User: The target is a fibronectin type-III domain of human anosmin-1.

Target sequence: APANLRLANSTVNSDGSVTVTIVWDLPEEPDIPVHHYKVFWSWMVSSKSLVPTKKKRRKTTDGFQNSVILEKLQPDCDYVVELQAITYWGQTRLKSAKVSLHFTSTHAT

Starting minibinder: SNSGGFSEADLAELNAIENKFNDLIEKEPDQYSPLGDEGIEAMDKAMDEAKSAEEARKRFEEIIAEYKRRIEEAKRANQ

Computed backbone of the complex, before any changes:
Amino acid sequence: APANLRLANSTVNSDGSVTVTIVWDLPEEPDIPVHHYKVFWSWMVSSKSLVPTKKKRRKTTDGFQNSVILEKLQPDCDYVVELQAITYWGQTRLKSAKVSLHFTSTHAT
Amino acid sequence: SNSGGFSEADLAELNAIENKFNDLIEKEPDQYSPLGDEGIEAMDKAMDEAKSAEEARKRFEEIIAEYKRRIEEAKRANQ
Repeated sequence: APANLRLANSTVNSDGSVTVTIVWDLPEEPDIPVHHYKVFWSWMVSSKSLVPTKKKRRKTTDGFQNSVILEKLQPDCDYVVELQAITYWGQTRLKSAKVSLHFTSTHAT
Repeated sequence: SNSGGFSEADLAELNAIENKFNDLIEKEPDQYSPLGDEGIEAMDKAMDEAKSAEEARKRFEEIIAEYKRRIEEAKRANQ
């Protein structure tokens, strides 16, 4: 599983949206190199409906990367980021346990 | 290096399609977010099950087309 998932940078864009950079440590001694990572992020939206609604997005990065940039995040919003490593043994697809990071997209803090 | 699976170029192409879908979902009101979430899950499943990058790409395009159809259908139902 990927280690030390963390927020490395957060930038507020001119349109008010937030861009974040998420980083992790690559596996130190992998038997088989990571092929790619699945990146998910999710958050709750309550002001536009009577019932809180979860929103989810997905992105893929190649296995040589230890970071990803997430764009168009809402400011001052709680996010959950999940990361999962994918490895192939021939045609057999292996999935790591997911690791997660909780953070609040900063604007004022 | 990685063996099996898709090339780095294949992953970049698939990621571009994923980004396109994220943008499409972004344009719709939050009430339709369950349809977007289903599409996201379908793309995740397609990546798990595809035997080739071409198969994954085809499934991604089908998922986007189905999403567009379901959005139109849901909007008509709300008239």

Every structure and every effect on binding described here comes from computation, not from experiment.

The first variant changes the binder's opening loop, with S to Q at position 3 and F to Y at 6, and helix 2, with D to N at 37 and M to E at 47. On the target, S3 grazes Y88 and G90, F6 makes a backbone hydrogen bond to H35, D37 bonds to the K56 backbone, and M47 rests against H36. What happens?

Model: The combination is predicted to be beneficial and becomes the working design. E47 hydrogen-bonds to target H36, packs against K38 and R93, and forms salt bridges with R58 and R93. N37 bonds to the target's K54 and K56 backbones, Y6 adds packing on H35, and Q3 stays peripheral. An acid plausibly suits the basic patch by position 47 better than methionine does, but the four substitutions share the credit.

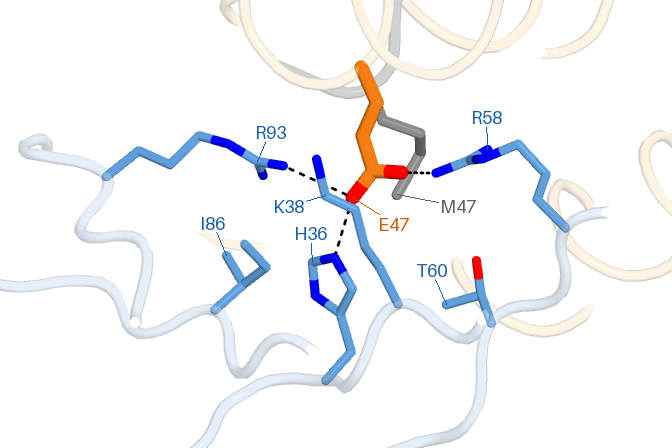
M to E at position 47 near target H36, K38, R58 and R93, with the old side chain gray, the new one orange and target residues blue. The close-ups each come from a single predicted structure, whose polar contacts are dashed; a bond that most other predictions lack is treated as absent in the text.

User: What about I to K at position 40? This helix 2 isoleucine lies against target K56, R57 and R58.

Model: The variant ranks lower. Lysine only brushes those residues, and binder N22 loses its bond to the target's R58 backbone. Isoleucine probably fits against the hydrocarbon stems of these long side chains, whereas lysine brings positive charge to an already positive stretch.

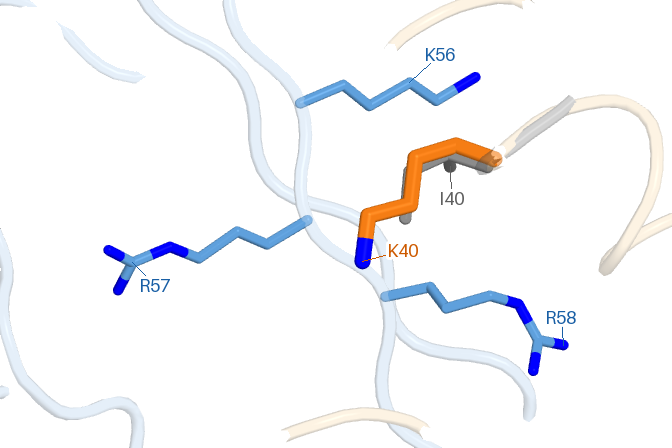
I to K at position 40, with target K56, R57 and R58.

User: Next come Q to A at position 3, G to P at 5, P to K at 34 and N to D at 37. Q3, G5 and P34 touch the target only lightly, while N37 bonds to its K54 and K56 backbones.

Model: Together they are predicted to be deleterious. A3 remains marginal, P5 packs on target Y88, and K34 finds no steady partner. D37 trades the backbone bonds for salt bridges with target K55 and R57. That trade may be unfavorable, though no single substitution can be blamed.

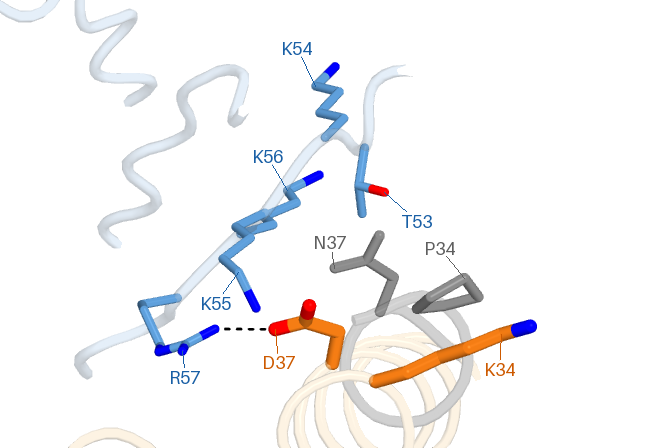
N to D at position 37 and P to K at 34, beside the target stretch from T53 to R57.

User: D23, in the binder's helix 1, forms a salt bridge with target K72. How does D to G at position 23 fare?

Model: It is predicted to be neutral and is not kept. Glycine has no steady contact, but binder E26 switches from target R57 to K72. Having another acid nearby may make D23 dispensable.

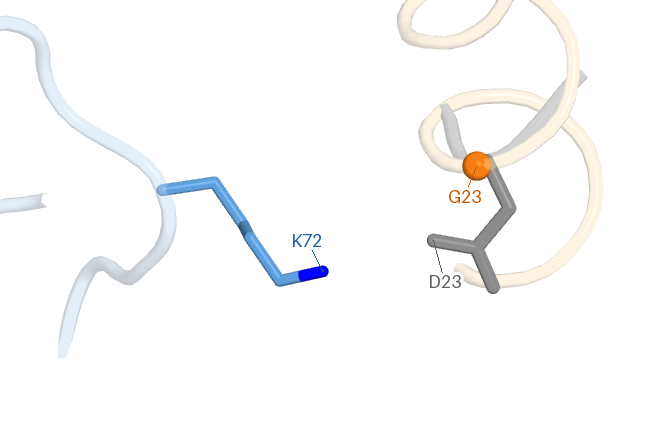
D to G at position 23, with target K72.

User: And E to N at position 18, also in helix 1? The glutamate forms a salt bridge with target R58, packs on K59 and hydrogen-bonds to T60.

Model: This ranks higher, so N18 joins the working design. The asparagine packs on target R58 and hydrogen-bonds to both its backbone and its side chain, while binder D44 gains packing on target K38. A short amide, able to donate and accept hydrogen bonds, seems to fit here well enough to outweigh the lost salt bridge.

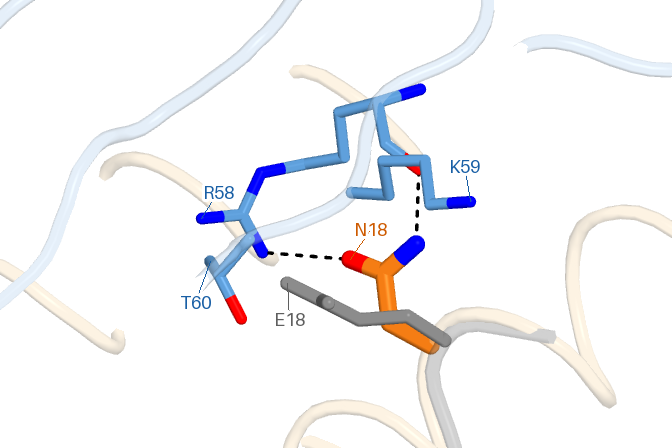
E to N at position 18, with target R58, K59 and T60.

User: Consider Q to L at position 3, E to W at 8, D to W at 48 and F to D at 60. D48, in helix 2, forms salt bridges with target K38, R93 and K95. The others make glancing contacts: Q3 with target G90 and Q91, E8 with F64, and F60 with R58.

Model: The set is predicted to be strongly deleterious. No reliable placement on the target emerges, so new contacts cannot be described. Tryptophan cannot replace the charge pairing of D48, and aspartate at 60 might unsettle helix 3, but these explanations are untested.

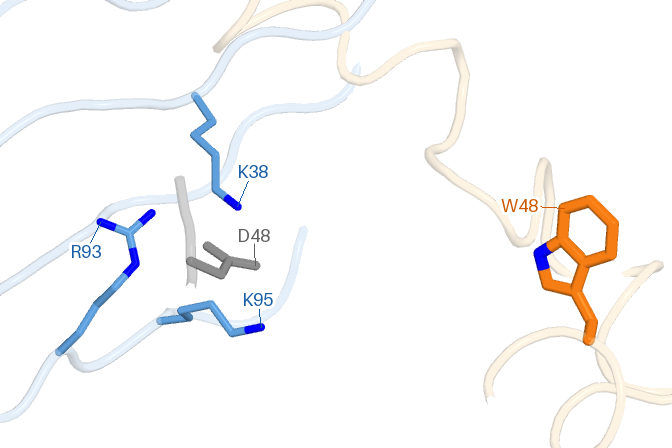
D to W at position 48, overlaid on the earlier design's pose, with target K38, R93 and K95.

User: What of Y to S at position 6, N to E at 37, E to M at 47 and K to G at 68? Y6 contacts target H35, N37 holds the K54 and K56 backbones, and E47 engages H36, K38, R58 and R93. K68, in helix 3, has no regular partner on the target.

Model: That variant ranks far lower. S6 loses hold of target H35, E37 only skims K54, and G68 stays out of contact. M47 packs on target H36 and makes a backbone bond to R93, but has no salt bridges. Several anchors weaken at once, and glycine may also loosen the helix, so the cause is likely shared.

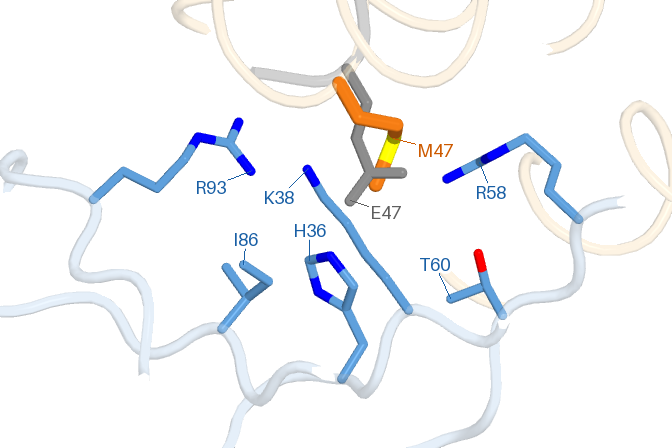
E to M at position 47, with target H36, K38, R58 and R93.

User: Binder N22, in helix 1, packs on target R57 and bonds to the R58 backbone. What does N to M at position 22 do?

Model: The ranking is about the same, and N22 stays. Methionine packs against both arginines but gives up the hydrogen bond, and binder N15 loses some contact with target T60. The added packing may roughly offset these losses.

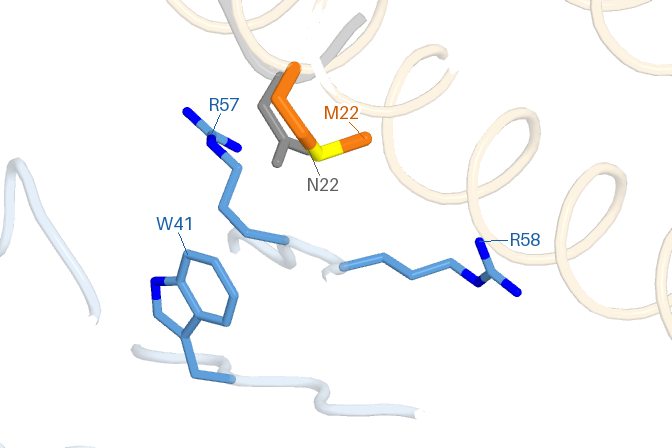
N to M at position 22, with target W41, R57 and R58.

User: How about R to K at position 70, in helix 3, where the arginine makes no lasting contact with the target?

Model: A neutral effect is predicted, and the working design keeps R70. Lysine preserves the charge and is likewise away from the interface, which probably explains the result.

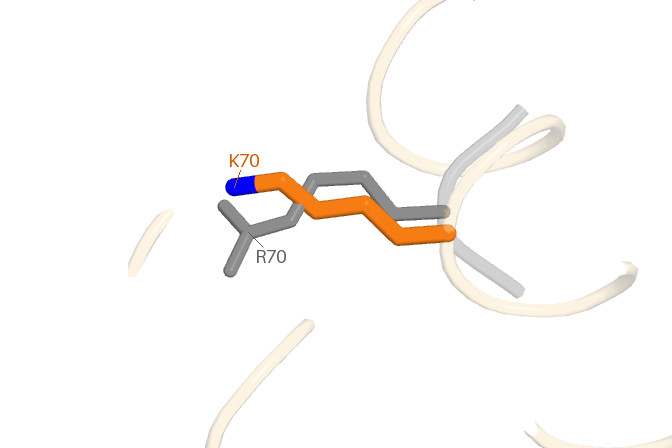
R to K at position 70, with no target residue near enough to be drawn.

User: Another variant has N to I at position 2, Q to D at 3, E to D at 47 and D to Y at 48. N2 bonds to the backbone of target Y88, and Q3 grazes G90 and Q91. Between them, E47 and D48 form salt bridges with target K38, R58, R93 and K95.

Model: It ranks below the working design. I2 and D3 have no steady contacts. D47 pairs with target K38 and R58 but loses the H36 bond, and Y48 packs on K95 without any salt bridge. Both now meet target R93 through backbone bonds. Weaker charge pairing is a plausible cause, although the loop changes may contribute.

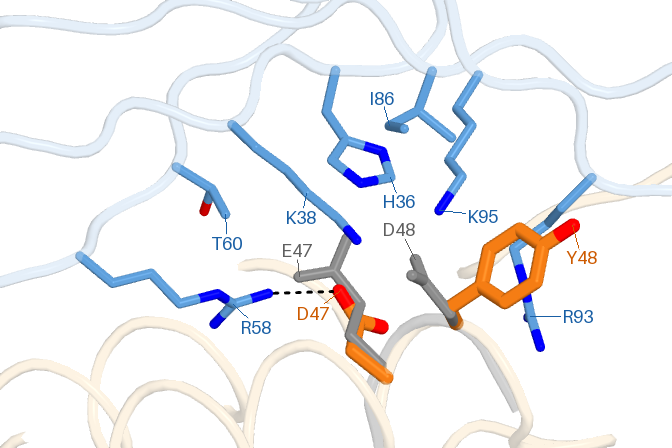
E to D at position 47 and D to Y at 48, with target H36, K38, R58, R93 and K95.

User: Suppose we make Q to G at position 3, N to H at 18, N to D at 37 and D to E at 48. On the target, Q3 lightly touches G90 and Q91, N18 grips R58, N37 bonds to the K54 and K56 backbones, and D48 bridges K38, R93 and K95.

Model: The predicted effect is strongly deleterious. G3 loses contact, H18 keeps the bond to target R58's side chain but not its backbone, and D37 bonds only to K56. E48 pairs with target K95 alone, despite keeping its charge. Geometry appears to matter as well as charge, though the individual effects cannot be separated.

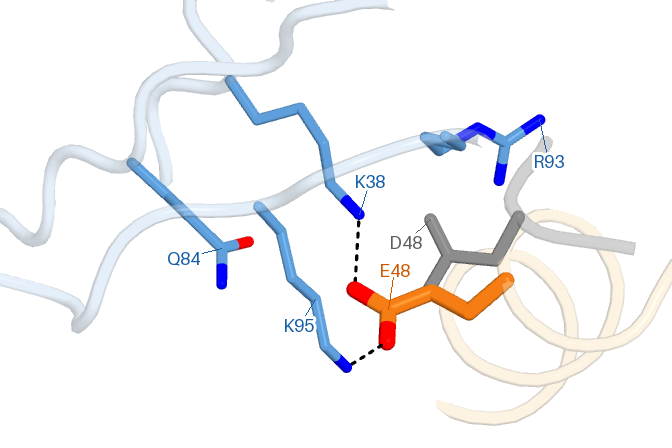
D to E at position 48, with target K38, Q84, R93 and K95.

User: What if the only substitution is D to A at position 48, the aspartate that pairs with target K38, R93 and K95?

Model: The variant ranks lower. Alanine merely rests against target R93, and the salt bridges from this position vanish. Because the substitution stands alone, it is direct support for the aspartate's value in this basic cluster.

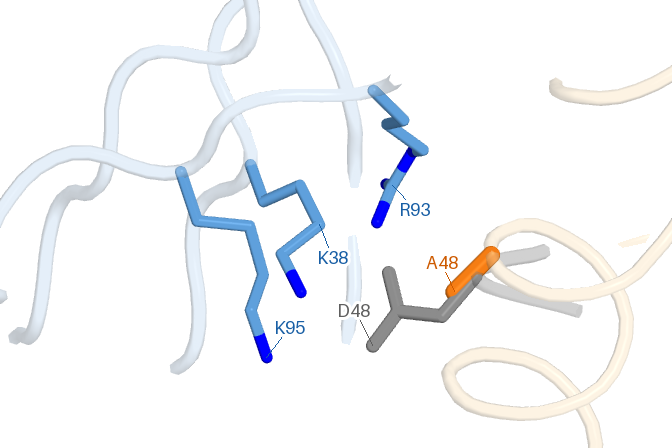
D to A at position 48, with target K38, R93 and K95.

User: And I to N at position 40, where the isoleucine packs on target R57 and R58?

Model: This is predicted to be strongly deleterious. Asparagine gains a hydrogen bond to the target's K56 backbone but loses the packing, and binder Y6, L11 and N15 shift their contacts. Since a neutral amide fares poorly, as lysine does, charge repulsion cannot be the whole explanation. The position likely needs nonpolar bulk.

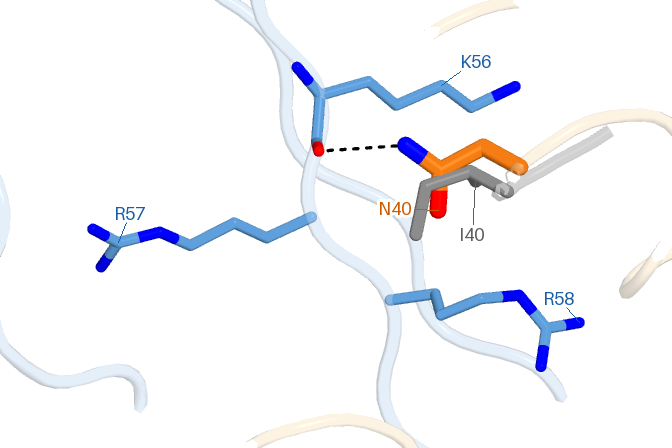
I to N at position 40, with target K56, R57 and R58.

User: E47 bonds to target H36, packs on K38 and forms salt bridges with R58 and R93. What follows from E to N at position 47?

Model: A lower ranking follows. The shorter, uncharged asparagine makes only faint contact with those residues, and binder D44 loses packing on target R58. Glutamate's reach and charge probably both help, though this substitution removes them together.

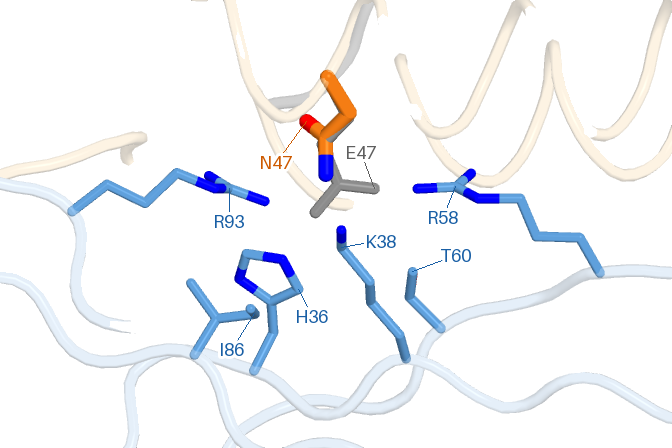
E to N at position 47, with target H36, K38, R58 and R93.

User: How does E to D at position 41 compare? This helix 2 glutamate forms a salt bridge with target K56.

Model: It is predicted to be neutral, so E41 remains. Aspartate keeps the same salt bridge, perhaps because the flexible lysine can accommodate either length.

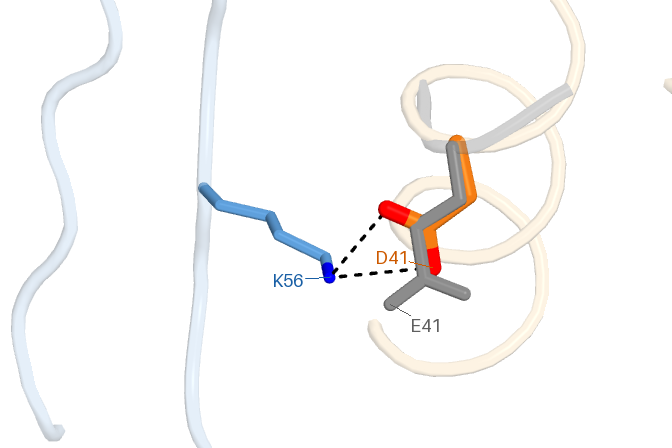
E to D at position 41, with target K56.

User: What about G to P at position 5 on its own? In the working design, this loop glycine has no consistent contact with the target.

Model: The substitution is predicted to be beneficial and is carried forward. Proline packs on target Y88, and binder E8 now lies near the like-charged target D62. Proline rings pack well against aromatic rings and stiffen loops, which may explain the gain. The earlier variant containing P5 probably ranks lower because of its other substitutions.

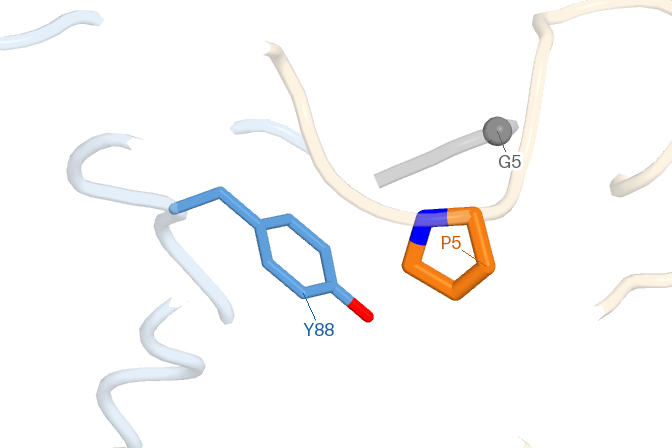
G to P at position 5, with target Y88.

User: And F to Y at position 60, where the binder's helix 3 phenylalanine just grazes target R58?

Model: The ranking hardly moves, and F60 is retained. The tyrosine hydroxyl offers a new hydrogen bond to target R58, but that contact brings no evident gain, for reasons the contacts do not reveal.

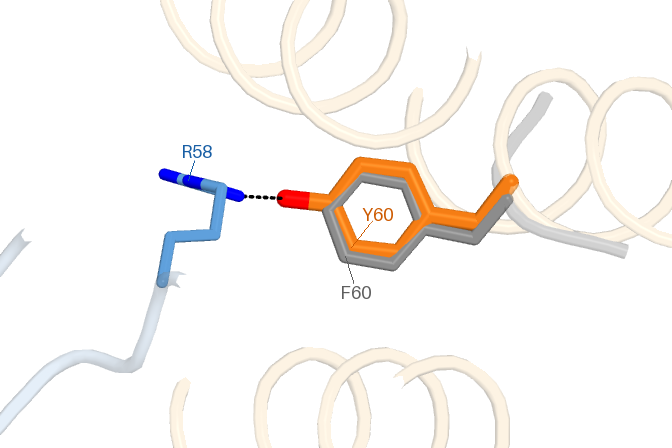
F to Y at position 60, with target R58.

User: Which design ranks best overall?

Model: The one carrying Q3, P5, Y6, N18, N37 and E47. It ranks far above the starting binder, and its interface is predicted with confidence.

Its sequence: SNQGPYSEADLAELNAINNKFNDLIEKEPDQYSPLGNEGIEAMDKAEDEAKSAEEARKRFEEIIAEYKRRIEEAKRANQ

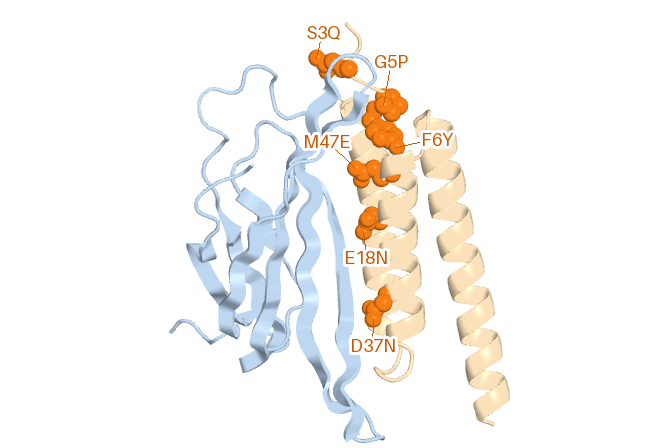
The final complex, with the target pale blue, the binder pale orange and side chains that differ from the start shown as orange spheres.

User: What does this target want from a binder?

Model: The predictions favor well-placed acids against its basic strands: binder E47 reaching target H36, R58 and R93, and D48 meeting K38, R93 and K95. Binder D44 also pairs with target K38 and R58, though it is never varied. Among these charges, position 40 favors a nonpolar side chain, with isoleucine lying against target K56 to R58.

Along the target's exposed backbone, the predictions favor a short amide at binder position 18. N37 plays a similar role, but is only tested alongside other substitutions. In the opening loop, proline at 5 is favored against target Y88, while Y6 and helix 1's L11 contact H35. Binder positions 22, 23, 41, 60 and 70 each tolerate the one substitution tried alone.

The predictions argue against lysine or asparagine at 40, against removing the acids at 47 and 48, and against assuming that an extra salt bridge or hydrogen bond will improve a design.